# Side-chain replacements in a minibinder for a GTA-gp10-like tail tube protein

The target was the tail tube GTA-gp10-like protein from Defluviimonas denitrificans.

Target sequence: MASFFREIMIAWKGVDYPVTASMRLLQRIESRGISLPSMVTNILRGEAQTSHMAYALWVLLVSAGADGVTEEEIYAVLMGASPEEIGPLRDGLILALSPAEIDGKKTDASD

Starting minibinder: SYSEEDFELAFSLAIQMIRIINDYQFGRISKEEFKKRLGKVIKEVEEAGLDEASYKIMKDVAATYYKTLKKKLGEDPVVKGLKKLIE

All structures and binding effects described here were computed, not measured.

## F11Y and F26R

Pairing F11Y with F26R in the starting design left predicted affinity about the same, and neither was kept. In the binder's first helix, Y11 preserved phenylalanine's contacts with target V40 and L44 but lost T41. Further along, F26 had rested against target E7, M9 and P18, whereas R26 held only M9. Binder N22 also lost touch with target I8, so the interface tolerated some thinning.

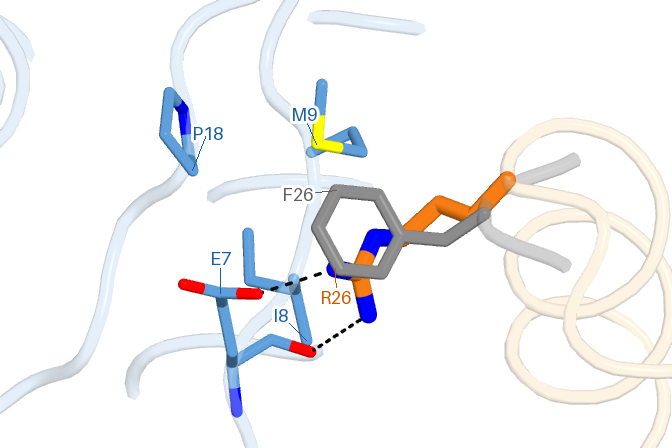
F26R beside target E7, I8, M9 and P18, with the old side chain gray, the new one orange and target residues blue. In every panel, a dashed line is a polar contact in that particular model; only those that persist from model to model count as bonds in the text.

## E4L and D60L

These two leucine replacements produced no clear predicted change and were set aside. Binder E4 had grazed target R45, while L4 made no lasting contact. In the third helix, L60 settled against target L44 and R90, where aspartate had only brushed R90. Binder R28 also gained a salt bridge to target E7, but the added contacts brought no net benefit.

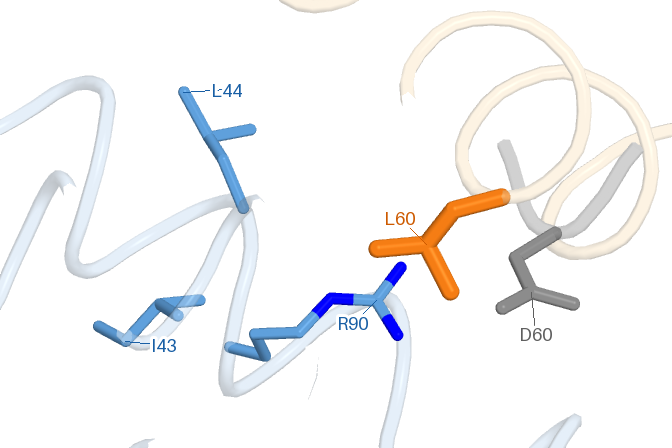
D60L with target I43, L44 and R90.

## Q16T and F26M

Q16T with F26M gave a predicted gain, making this variant the current lead. Neither glutamine nor threonine at binder position 16 engaged the target consistently. M26 kept target E7 and M9 and exchanged P18 for I8, suggesting that a flexible, nonpolar chain suits this strand. Binder I15 also met target I94, and binder R28 hydrogen-bonded to the backbone of target E7. Methionine is the more visible explanation, though the replacements were not tested separately.

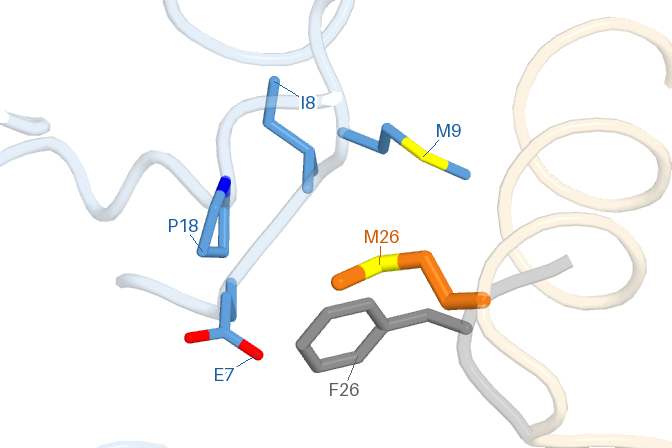
F26M with target E7, I8, M9 and P18.

## F11Y and Y65H

Predicted affinity held level with F11Y and Y65H, so the current lead stayed. Binder Y11 covered target V40 and L44 just as phenylalanine had. In the third helix, H65 retained tyrosine's hydrogen bond to target D91 without its close packing, hinting that the polar link matters more than ring size. Target I94 switched partners from binder I15 to I18, and binder T64 lost target P88.

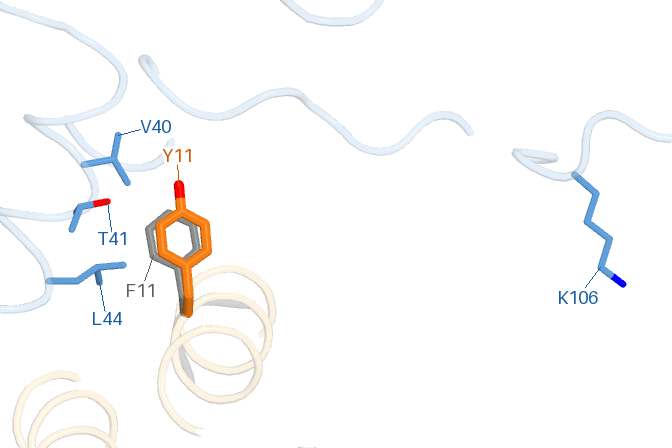
F11Y with target V40, T41, L44 and K106.

## I18N and N22H

A large predicted loss followed I18N and N22H, and both were dropped. In the current lead's first helix, I18 lay against target D91 and L95, while N22 touched target I8 and L95 and hydrogen-bonded to the M9 backbone. The variant could not be placed reliably, so its contacts are unknown. Asparagine may be too polar beside L95, or histidine too bulky beside the strand.

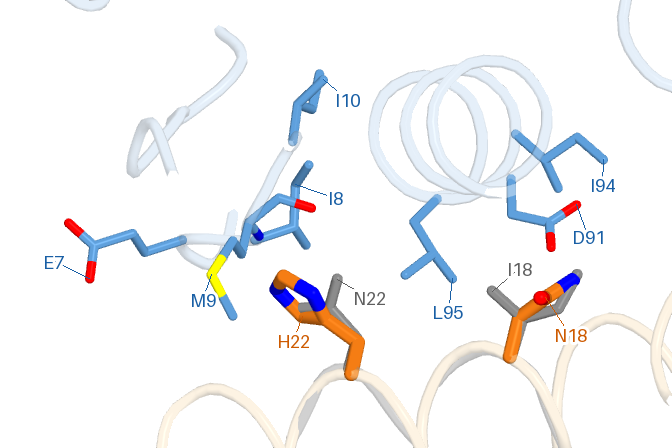
I18N and N22H laid onto the earlier design's pose, near target E7, I8, M9, I10, D91, I94 and L95.

## N22V and Y65F

The variant carrying N22V and Y65F was about even with the current lead in predicted affinity and was not adopted. It did, however, dock differently. Neither new side chain can hydrogen-bond, and the links to the target's M9 backbone and D91 vanished. Binder V22 now sat against target L44, with F65 skimming target T41 and R45. The lost bonds may have helped set the binder's orientation.

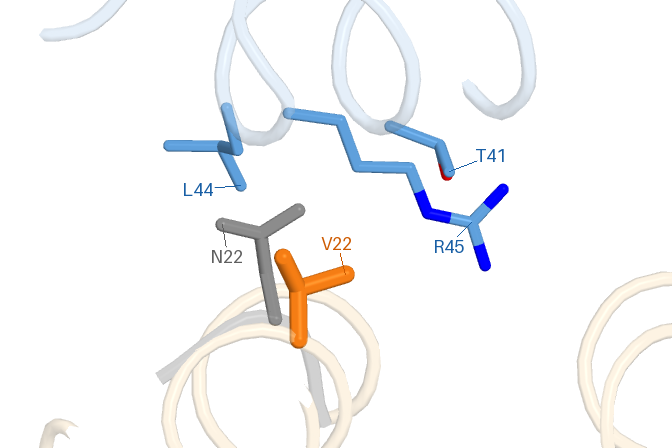
N22V near target T41, L44 and R45, with the old binder laid onto the new pose.

## Q25N and Y65I

Predicted affinity was lower with Q25N and Y65I, and the current lead stood. The shorter binder N25 lost glutamine's contact with target M9. Binder I65 could not hydrogen-bond to target D91 and hardly reached it. As the pose shifted, binder K71 formed a salt bridge with target E84, T64 lost target P88, and I18 replaced I15 against target I94. Losing the D91 bond may have contributed, although the Y65F variant had avoided a penalty in a different pose.

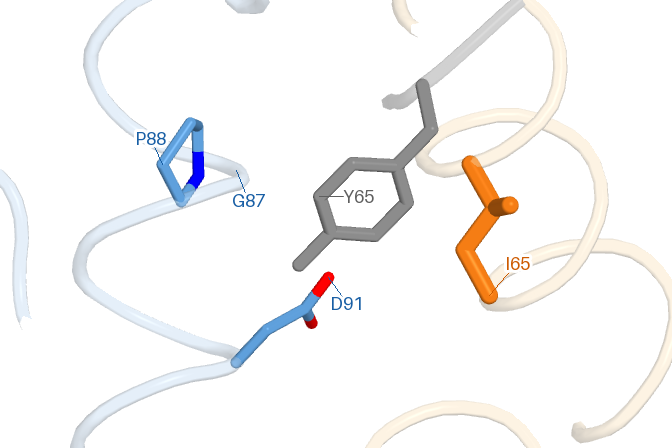
Y65I with target G87, P88 and D91.

## F7Y and D60Q

Combining F7Y and D60Q made little predicted difference, and neither was retained. Binder F7, early in the first helix, had leaned on target T41 and R45, but Y7 only grazed R45 in a shifted pose. Binder Q60 made fuller contact with target R90 than aspartate had, possibly offsetting that loss.

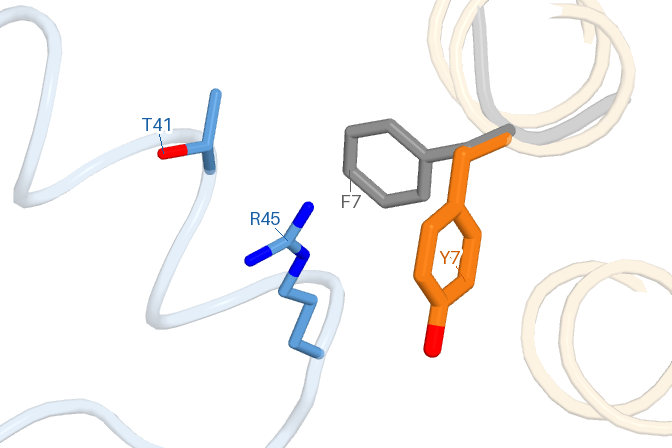
F7Y with target T41 and R45.

## M26R and R28Y

M26R together with R28Y caused a large predicted loss and went no further. Binder R26 formed a salt bridge with target E7 and kept M9, but gave up methionine's contact with I8. In the following loop, Y28 escaped arginine's like-charge pairing with target R6 and hydrogen-bonded to E7, yet lost the packing and backbone bond there. Binder I15 also left target I94. Since arginine at 26 was tolerated earlier alongside R28, the cause may be Y28, the loss of methionine's advantage, or both.

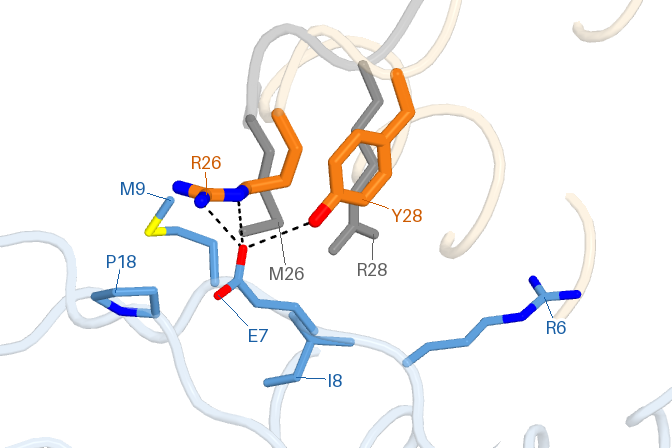
M26R and R28Y with target R6, E7, I8, M9 and P18.

## Y2Q and S12A

With Y2Q and S12A, predicted affinity was essentially unchanged, and the current lead remained. Binder Y2 had only a faint contact with target R45, which glutamine lacked. Neither side chain at binder position 12 held the target. Binder I15 lost target I94 without evident cost.

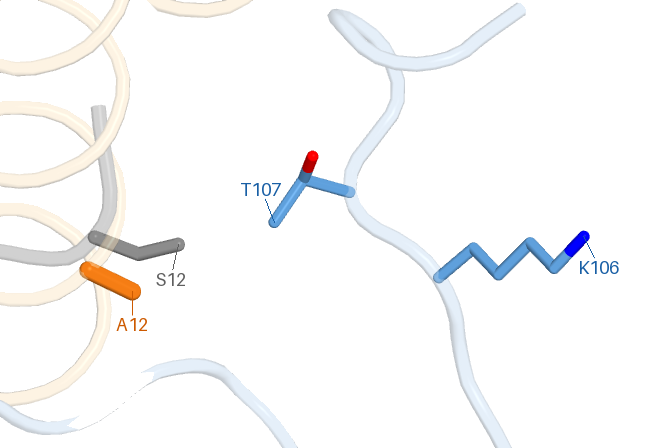
S12A with target K106 and T107.

## R28K and M58F

Predicted affinity was higher with R28K and M58F, and this variant became the current lead. Binder K28 kept the hydrogen bond to the target's E7 backbone and remained near the like-charged R6, while shedding arginine's packing against E7. Binder R19 gained contact with target R6, and I15 lost target I94. Position 58 in the third helix stayed off the target with either residue. These contacts do not readily explain the gain, though F58 might improve the binder's internal packing.

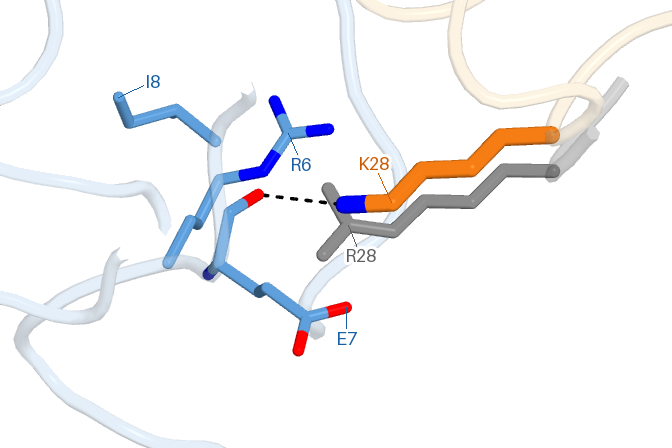
R28K with target R6, E7 and I8.

## I15M and V61A

The I15M and V61A variant had much lower predicted affinity and was discarded. Binder I15 had lightly touched target I94, L95 and S98, and binder V61 had done likewise with target R90 and D91. No dependable arrangement emerged for the new complex. Such faint contacts hardly explain the loss, so these branched residues may also support the fit between the binder's first and third helices.

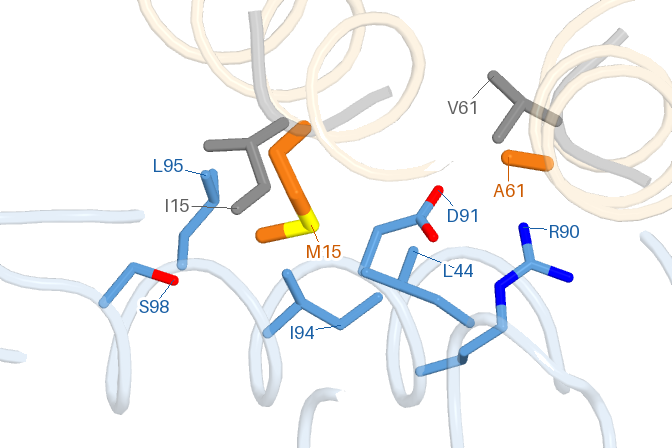
I15M and V61A laid onto the earlier design's pose, near target L44, R90, D91, I94, L95 and S98.

## T16Y and R37E

Introducing T16Y and R37E brought neither a predicted gain nor a loss, and both were left behind. Binder T16 had brushed target T107 and D108, but tyrosine found no regular partner. The charge reversal at 37, in the binder's second helix, lay outside the interface. Binder K28 was no longer close to target R6, with no apparent benefit.

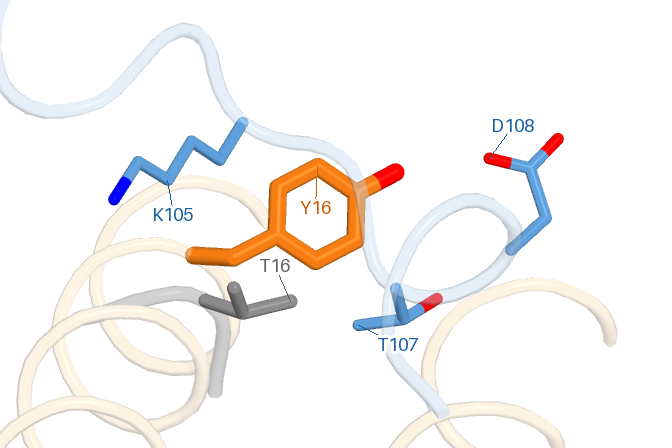
T16Y with target K105, T107 and D108.

## F11A and K80E

The pairing of F11A and K80E delivered a predicted gain and took over as the current lead. Binder F11 had covered target V40 and L44, whereas alanine only just reached L44. Binder F7 now contacted L44, suggesting that the smaller neighbor made room for it. Position 80, in the fourth helix, stayed clear of the target, but an indirect benefit from its charge reversal remains possible.

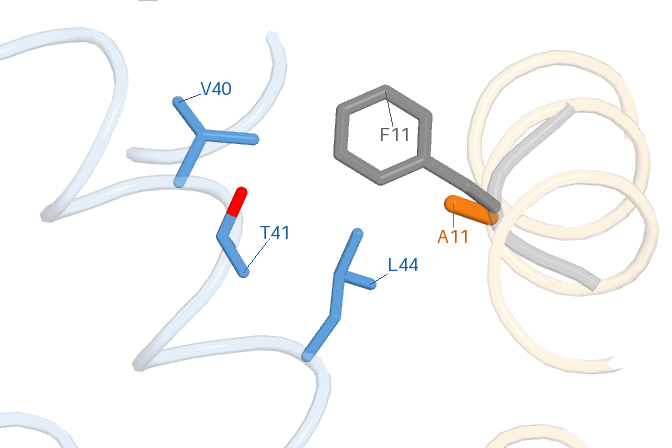
F11A with target V40, T41 and L44.

## S12K and Q25K

S12K and Q25K left predicted affinity where it was and were not carried forward. Binder position 12 again had no persistent contact. Q25 had none in the current lead either, and K25 reached target M9 and D16 only marginally.

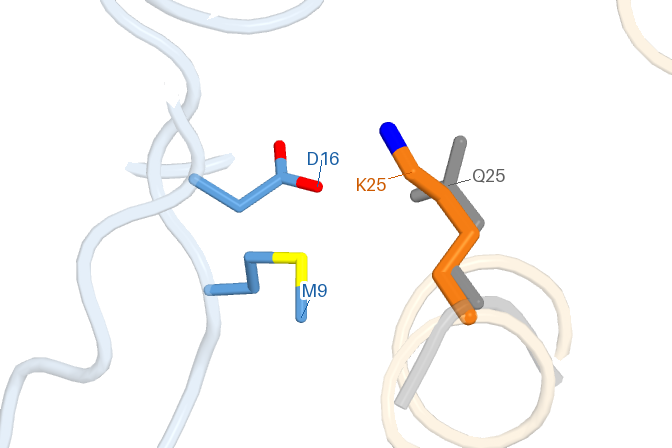
Q25K with target M9 and D16.

## Q25K and K36R

Predicted affinity was also similar when Q25K came with K36R, so the current lead was kept. This time binder K25 formed a salt bridge with target D16, where glutamine had lacked a partner. Position 36 in the second helix remained away from the target. The bridge may have added little because water competes for exposed charges.

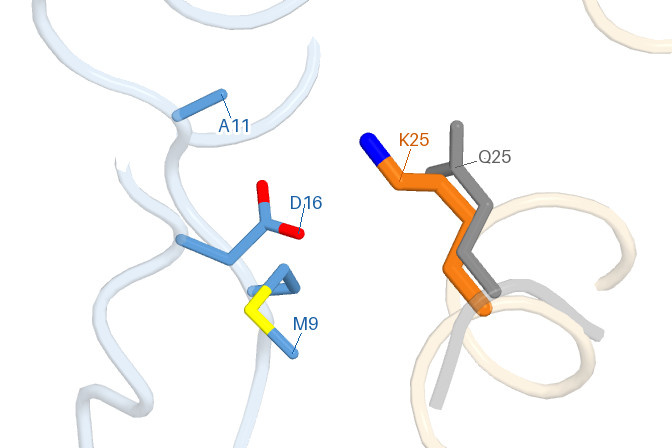
Q25K with target M9, A11 and D16.

## The resulting design

The best design carried F11A, Q16T, F26M, R28K, M58F and K80E. Its predicted affinity was much higher than the starting design's, and its interface was modelled with confidence.

Final sequence: SYSEEDFELAASLAITMIRIINDYQMGKISKEEFKKRLGKVIKEVEEAGLDEASYKIFKDVAATYYKTLKKKLGEDPVVEGLKKLIE

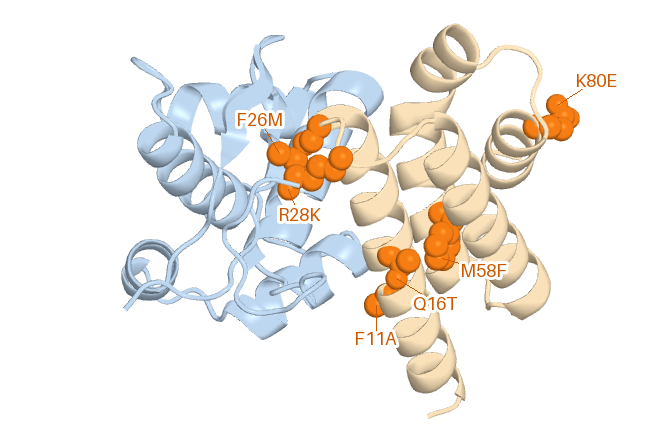
The final complex, with the target pale blue, the binder pale orange and side chains that differ from the start as orange spheres.

## What this target wants

Along the target's E7 to M9 stretch, the predictions favored a flexible nonpolar residue at binder position 26, with N22 and a long, basic residue at 28 hydrogen-bonding to the target backbone. Binder D23 paired with target R6, and nearby positive charges were tolerated.

Against the target's helices, they favored nonpolar residues: binder I18 on target L95, and F7 and I57 on target L44, with just alanine needed at 11. Polar partners completed this surface, with binder T64 bonding to target R90, E4 to target R45, and Y65 to target D91, where histidine also served.

The predictions argued against I18N with N22H, I15M with V61A, M26R with R28Y, and Q25N with Y65I, though no single replacement could be blamed. Removing the hydrogen bonds at both 22 and 65 changed the modelled pose, while extra packing at 60 or a salt bridge at 25 offered no clear predicted gain.